# Design review: a minibinder against a DUF3052 domain-containing protein

The site on this DUF3052 domain-containing protein posed a mixed chemical problem. An exposed strand offered backbone hydrogen bonds and a little hydrophobic surface, but it lay among acidic side chains, which are costly to remove from water. All structures and binding effects described here were computed from models of the complex, and none was measured.

Target sequence: MTSGYSSTPLAKKLNLRDGHRCWFENMPESVIDEIDEYALELTFVANPSDGVDAVHLFATQRAELEDRLPTLRDQIASDGQIWVSWPKQASKVETGVTEDTIREIALPLGLVDTKVCAVDETWSGLKLVIRKDLR

Starting binder, 77 residues: NKERFMRTRVKQEGNRLTIFVMLELTDGDDIYRVMRGKIYEGKEPFSKKEIEKLVAEREEKAEKALKELIAEHKAKQ

The predicted pose of the binder on its target:
């Protein structure tokens, strides 16, 4: 049973599946705990260069995205996903990242956004995948 | 300097049993982590003995998966 308006477990909203090889970067412990509630079988690689299906990067500064997205894009499986989370405006967390910031950096790398959701009260998430003609 | 941590959570709601095992090993800068969760459906609530057995099986599966993950990473070094 879920509480409040959301009936979809976070792990399902984030499209996580049994067998995914994952890299979660700067993810708050409370978000990790919520993902755990869905009882998946996941592997968290020691380095995304080992092969990764599902990346989730939490960022508050544009420079973090510029630093990490090009490498992570090259490291995900062709059918893999990168979620980027950034603070909601209402959270009052200071940030230089917006949804448009993420697109400005991701689109030139051959990533396209396919989904947006609230991760929790503080964080929004945008799902990126490799553009189909580059797979 | 190696640190090893296992967290097991068990939740029973009526005839539904959820077991979650997270196993992590930190070895210097390398962090290895696996999650092995499963939901079981029964005709009646699971007994203490049944739960203990299923937890042990999940923990063993996590141990095996962690060993495989470490070996894979070291082979790529």
């Amino acid at each position: 049973m879920t509480s409040g308006y959301s009936s979809t477990p976070l792990a399902k909203k984030l499209n996580l599946r049994d067998g995914h090889r994952c890299w979660f970067e700067n993810m708050p412990e409370s978000v990790i705990d919520e993902i755990d509630e869905y009882a998946l079988e996941l592997t968290f690689v020691a380095n995304p260069s080992d092969g990764v299906d599902a990346v989730h990067l939490f960022a508050t500064q544009r420079a973090e995205l510029e630093d990490r997205l090009p490498t992570l894009r090259d490291q995900i499986a062709s059918d893999g996903q990168i979620w980027v989370s950034w603070p909601k405006q209402a959270s009052k967390v200071e940030t230089g990242v917006t949804e448009d910031t993420i697109r400005e950096i991701a689109l030139p790398l051959g990533l396209v956004d396919t989904k947006v959701c609230a991760v929790d009260e503080t964080w929004s998430g945008l799902k990126l995948v490799i553009r189909k003609d580059l797979r | 300097n190696k640190e090893r941590f296992m967290r097991t959570r068990v939740k029973q709601e009526g005839n539904r049993l959820t077991i979650f095992v997270m196993l992590e090993l930190t070895d210097g800068d390398d962090i290895y982590r696996v999650m092995r969760g499963k939901i079981y459906e029964g005709k009646e609530p699971f007994s203490k003995k049944e739960i203990e057995k299923l937890v042990a099986e999940r923990e063993e599966k996590a141990e095996k998966a962690l060993k495989e993950l470490i070996a894979e990473h070291k082979a790529k070094q």

The binder's third strand paired with the target strand through binder residues R33, M35 and G37. Its first two strands faced the target helix carrying D33 and D36, while its own helix reached target R21, E41 and D50. The starting design served as the first lead, and every change below refers to the binder.

## I31V/R36K

On the third strand, I31 grazed target F44, V45 and A46, while R36 lay against target E41 and hydrogen-bonded to the backbone of target L42. Changing both was predicted to boost binding, and this design became the current lead. V31 remained peripheral, and K36 formed a salt bridge with target E41. That pairing may have helped, but the gain could not be assigned to either change alone.

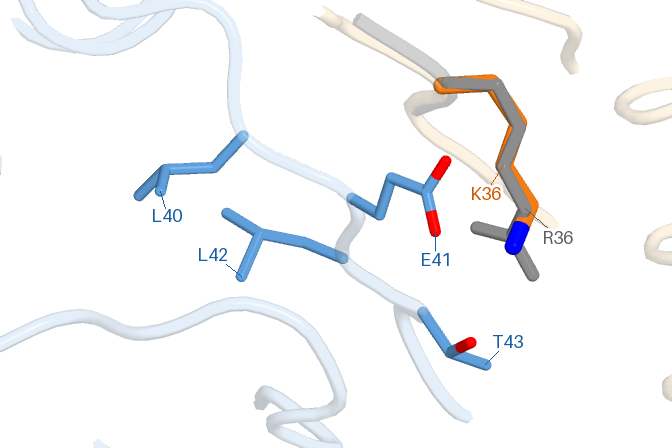
R36K beside target L40, E41, L42 and T43, with the old side chain in gray, the new one in orange and target residues in blue. The close-ups each come from a single predicted structure, whose polar contacts are dashed; the text follows the consensus of the predictions, so the two can differ.

## K38D

Aspartate replaced K38, which only brushed target A39. The design ranked far lower and was set aside. D38 made the same light contact, but binder K61 lost a salt bridge to target E41 while binder R9 gained one to target D33. Reversing a charge near so acidic a surface probably introduced repulsion.

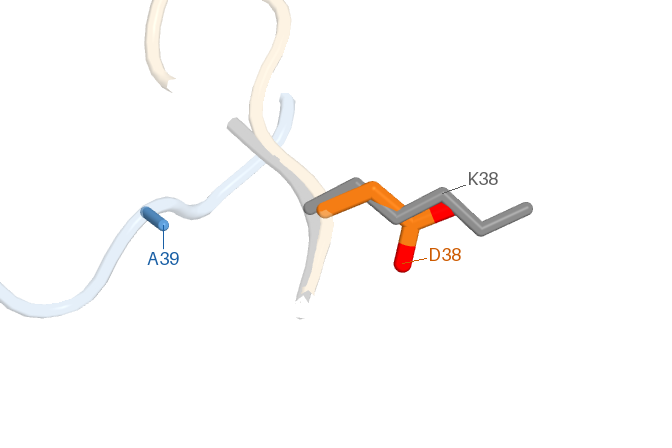
K38D next to target A39.

## F20W

F20, on the second strand, rested against target D36 and was enlarged to tryptophan. Predicted binding was essentially unchanged, so the current lead stayed. W20 met the same residue, suggesting that a larger ring had little to gain there.

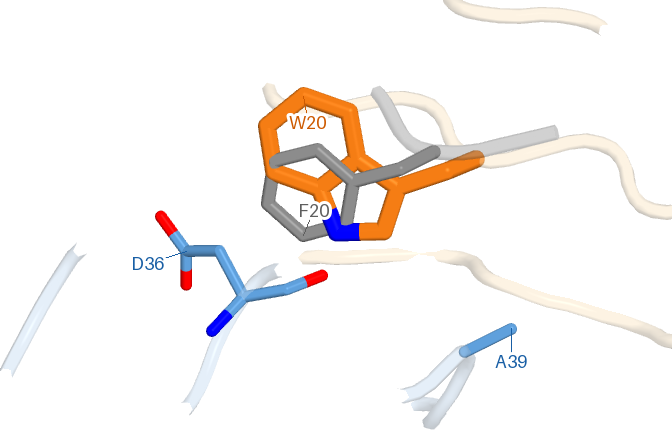
F20W with target D36 and A39.

## G37W/I39W

Tryptophans replaced G37, which shared a backbone hydrogen bond with target L40, and I39, which skimmed target A39. The result was expected to be a much weaker binder and was dropped. It could not be placed reliably on the target. Crowding at the glycine position was plausible, although neither change was tested separately.

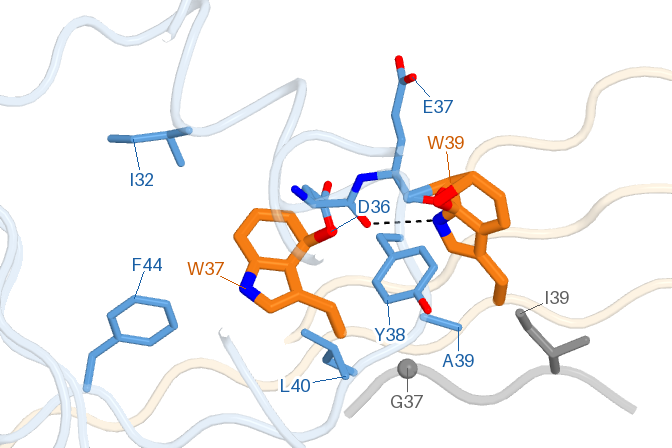
G37W/I39W with nearby target residues, including D36, A39 and L40.

## H73S

H73, on the binder helix, sat against target A46 and D50 and hydrogen-bonded to the latter. With serine there, the modelled interaction got much weaker, and histidine was kept. S73 still hydrogen-bonded to target D50 but lost the packing, which suggested that the ring's surface mattered beyond its polar contact.

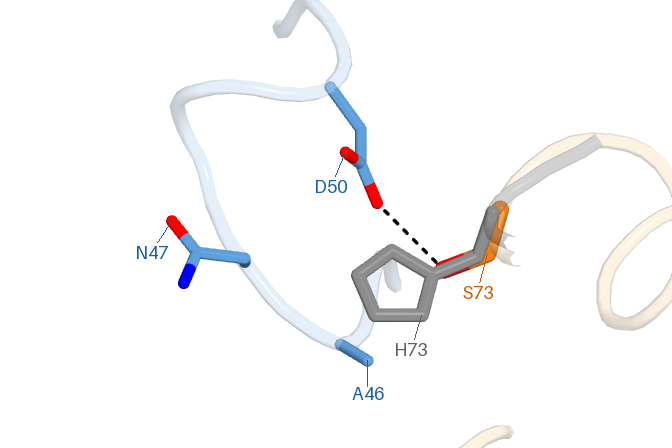
H73S near target A46, N47 and D50.

## E13T

Threonine replaced E13, a first-strand residue with no consistent target contact. The design ranked about level with the current lead and was not adopted. T13 found no steady partner either, so this charge probably lay too far from the acidic patch to matter.

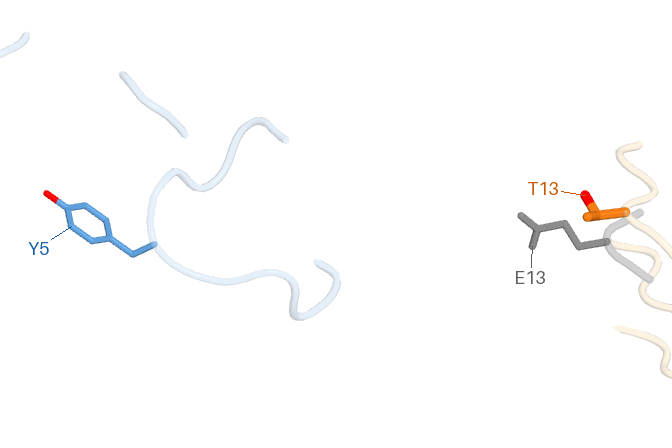
E13T with target Y5.

## R58E

R58 formed a salt bridge from the binder helix to target E41. Turning it into glutamate was predicted to diminish binding sharply, and the current lead stood. No dependable bound arrangement emerged. The likely cause was that an attractive charge pair had become a repulsive one.

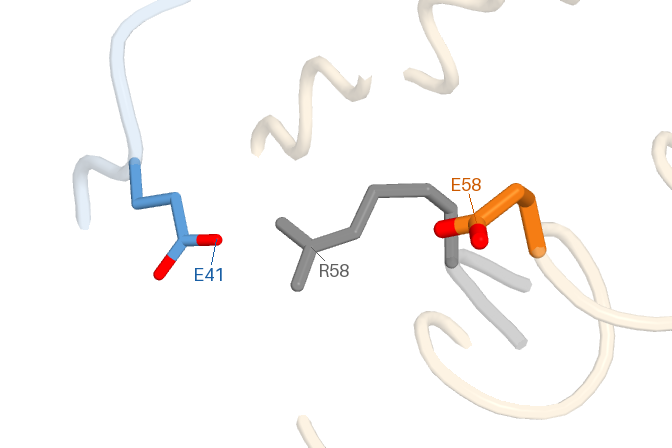
R58E and target E41.

## R33L

Leucine replaced R33, which both leaned on target F44 and shared a backbone hydrogen bond with it. This design ranked lower and was discarded. L33 preserved both interactions, so the contacts did not explain the loss. Removing a positive charge near the acidic target helix may have contributed.

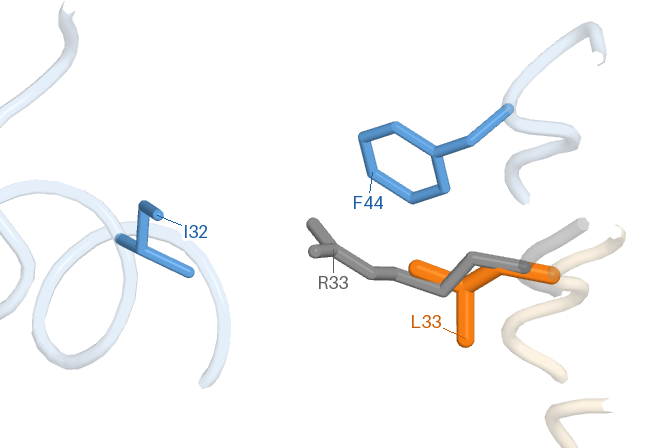
R33L beside target I32 and F44.

## R9V

R9, on the first strand, hydrogen-bonded to the backbone of target D36. The valine variant was expected to be a stronger binder and became the current lead. V9 had no persistent target contact, leaving the gain without a direct explanation. Valine's preference for strands may have steadied the binder's sheet.

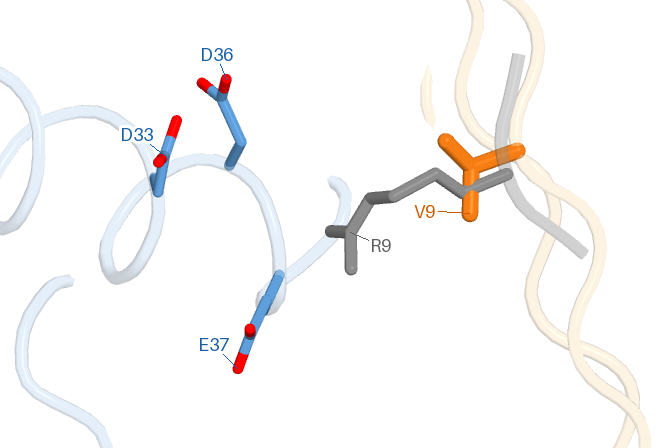
R9V with target D33, D36 and E37.

## Y32F

This change removed the hydroxyl from Y32, which lay against target A46. The modelled interaction held steady, and tyrosine was retained. F32 still covered target A46, which gained a contact with binder D30 and lost one with binder H73. The hydroxyl appeared dispensable.

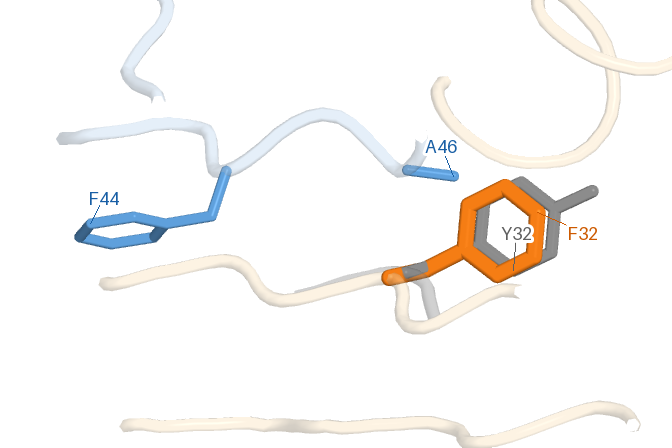
Y32F near target F44 and A46.

## F20R

In the current lead, F20 touched target D36, E37 and A39. Arginine in its place was predicted to boost binding, and the change was carried forward. R20 kept those contacts and added both a salt bridge to target D36 and a hydrogen bond to its backbone. A long, positive side chain probably suited this acidic patch better than either aromatic ring.

Other contacts shifted too. Binder V34 and M35 gained packing against target T43 and F44, respectively, and binder L69 moved from target T43 to V45. Binder K38 lost a backbone hydrogen bond to target A39.

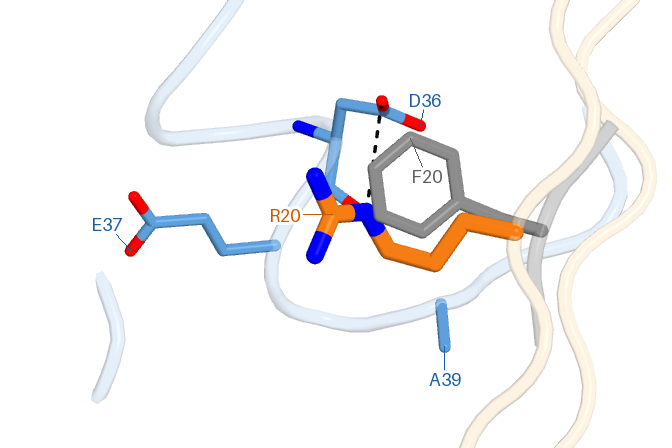
F20R with target D36, E37 and A39.

## R33W/M35Y

Aromatic residues replaced R33, which paired with target F44, and M35, which paired with target L42 and nestled against target D36, L42 and F44. The design ranked far below the current lead and went no further. Both new residues kept the old contacts, which therefore offered no explanation. Lost charge or added bulk could have been responsible.

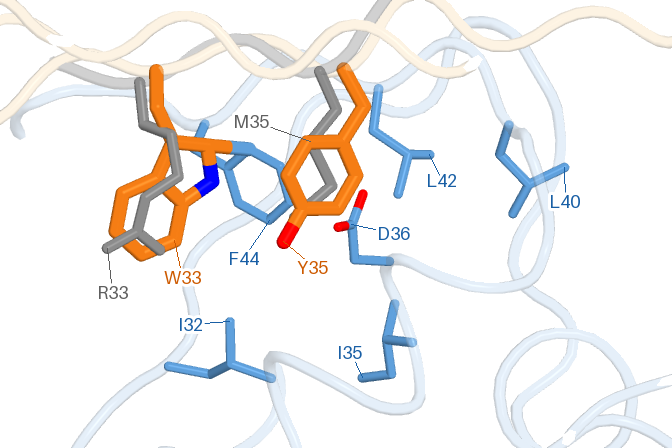
R33W/M35Y among target residues including I32, D36, L42 and F44.

## V31F

Phenylalanine replaced V31, at the fringe of target F44, V45 and A46. Predicted binding hardly moved, and valine stayed. F31 remained marginal, although binder M22 now reached target D36 and binder R33 reached target I32. Position 31 seemed poorly placed to use a larger side chain.

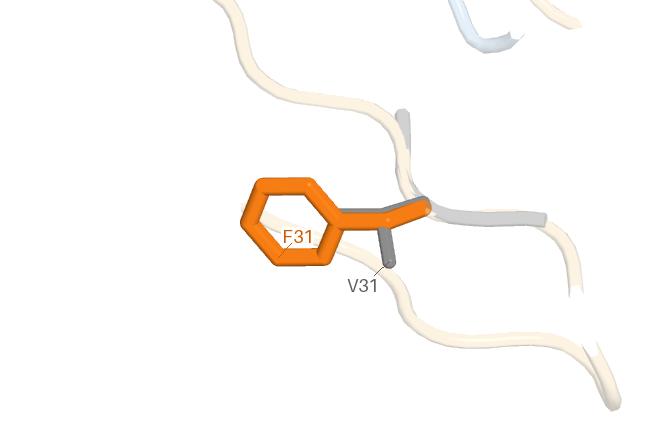
V31F, with no target residue close enough to be drawn.

## K36R

K36, which by now lay against target E41 without a salt bridge, was returned to arginine. The ranking was about the same, so lysine remained. R36 kept that contact and hydrogen-bonded to target T43 and the backbone of target L42, while binder L69 regained target T43. Either positive residue seemed adequate here, a reason for caution in crediting lysine with the earlier gain.

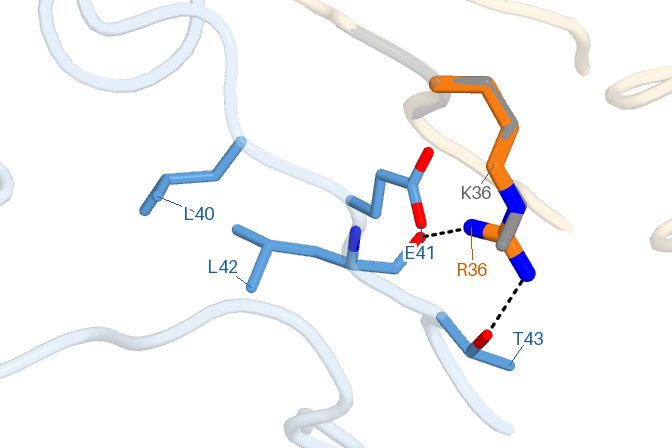
K36R alongside target L40, E41, L42 and T43.

## M35Y

M35, in contact with target D36, L42 and F44, was changed to tyrosine on its own. The design was expected to bind about as well as the current lead, which was retained. Y35 preserved the packing and backbone bond, while binder L69 replaced binder V34 against target T43. This tolerance pointed to R33W, alone or combined with tyrosine, as the source of the double change's loss.

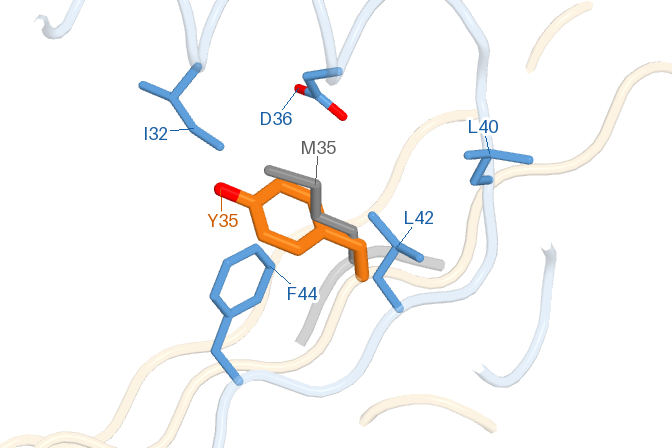
M35Y with target I32, D36, L40, L42 and F44.

## R33P/L69H

Proline replaced R33, the backbone partner of target F44, and histidine replaced L69, which touched target V45. The modelled interaction got far weaker, and neither change was kept. The complex had no reliable geometry. Proline lacks the amide hydrogen used in strand pairing, and histidine is more polar than leucine, so either could have disrupted the interface.

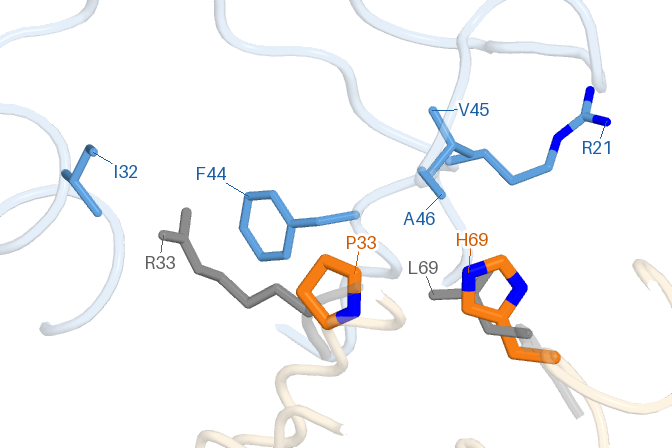
R33P/L69H with target R21, I32, F44, V45 and A46.

## V31M/K76Y

V31 lightly touched target F44, V45 and A46. K76 rested on target D50 and hydrogen-bonded to its backbone, close to the like charge of target R21. Changing both left predicted binding much as before, and the current lead stayed. M31 was still peripheral, and Y76 kept only the packing against target D50. Relief from repulsion may have offset the lost hydrogen bond.

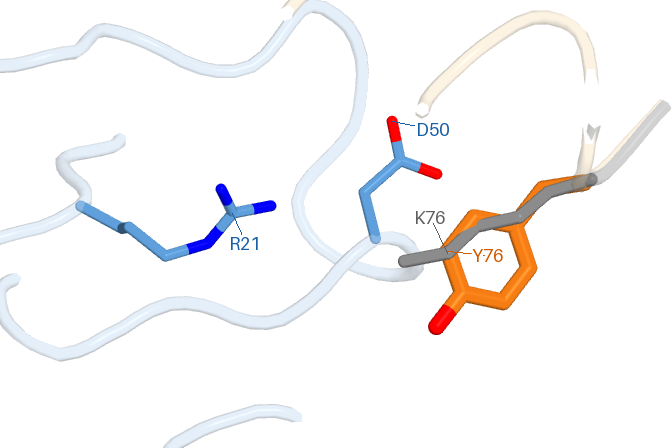
K76Y near target R21 and D50.

## M35V

The smaller valine replaced M35, which spanned target D36, L42 and F44. This design ranked alongside the current lead without displacing it. V35 kept the backbone bond and the packing against target L42 and F44, but no longer reached target D36. That aspartate gained a contact with binder M22 and swapped its salt bridge to binder R20 for one to binder R33, so neighbours may have compensated.

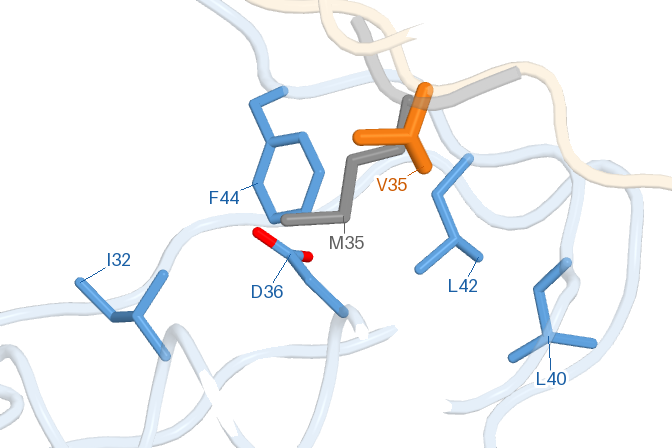
M35V with target I32, D36, L40, L42 and F44.

## The overall lead: R9V/F20R/I31V/R36K

The best design was the one reached with F20R. It ranked far higher than the start, and its interface was predicted with confidence.

Final sequence: NKERFMRTVVKQEGNRLTIRVMLELTDGDDVYRVMKGKIYEGKEPFSKKEIEKLVAEREEKAEKALKELIAEHKAKQ

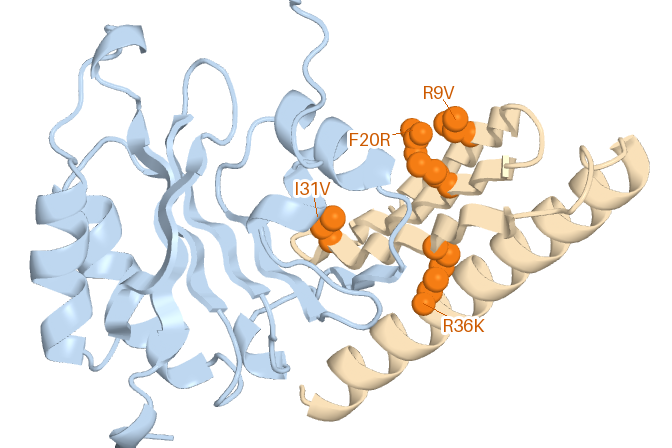
The whole final complex, with the target in pale blue, the binder in pale orange and side chains that differ from the start as orange spheres.

## What this target wants from a binder

The predictions favored a paired strand surrounded by positive charge. Binder positions 33, 35 and 37 supplied backbone hydrogen bonds to target F44, L42 and L40. Arginine was the best residue tried at 33, whereas 35 accepted methionine, tyrosine or valine, all of which covered target L42 and F44. Glycine remained the cautious choice at 37.

Around that strand, binder R7 and R20 engaged the acidic target helix, and binder R58 and K61 paired with target E41, beside either lysine or arginine at binder position 36. Binder L69 covered target V45, and binder E72 bridged to target R21. Near target A46, the models preferred histidine to serine at binder position 73 and accepted tyrosine or phenylalanine at 32. Positive charge was not favored everywhere, since valine outranked arginine at 9, while positions 13 and 31 tolerated the changes tried.

The predictions argued against acidic residues at binder positions 38 and 58, and against giving up R33 or the ring of H73. They also disfavored G37W/I39W and R33P/L69H, though those changes were assessed only as pairs.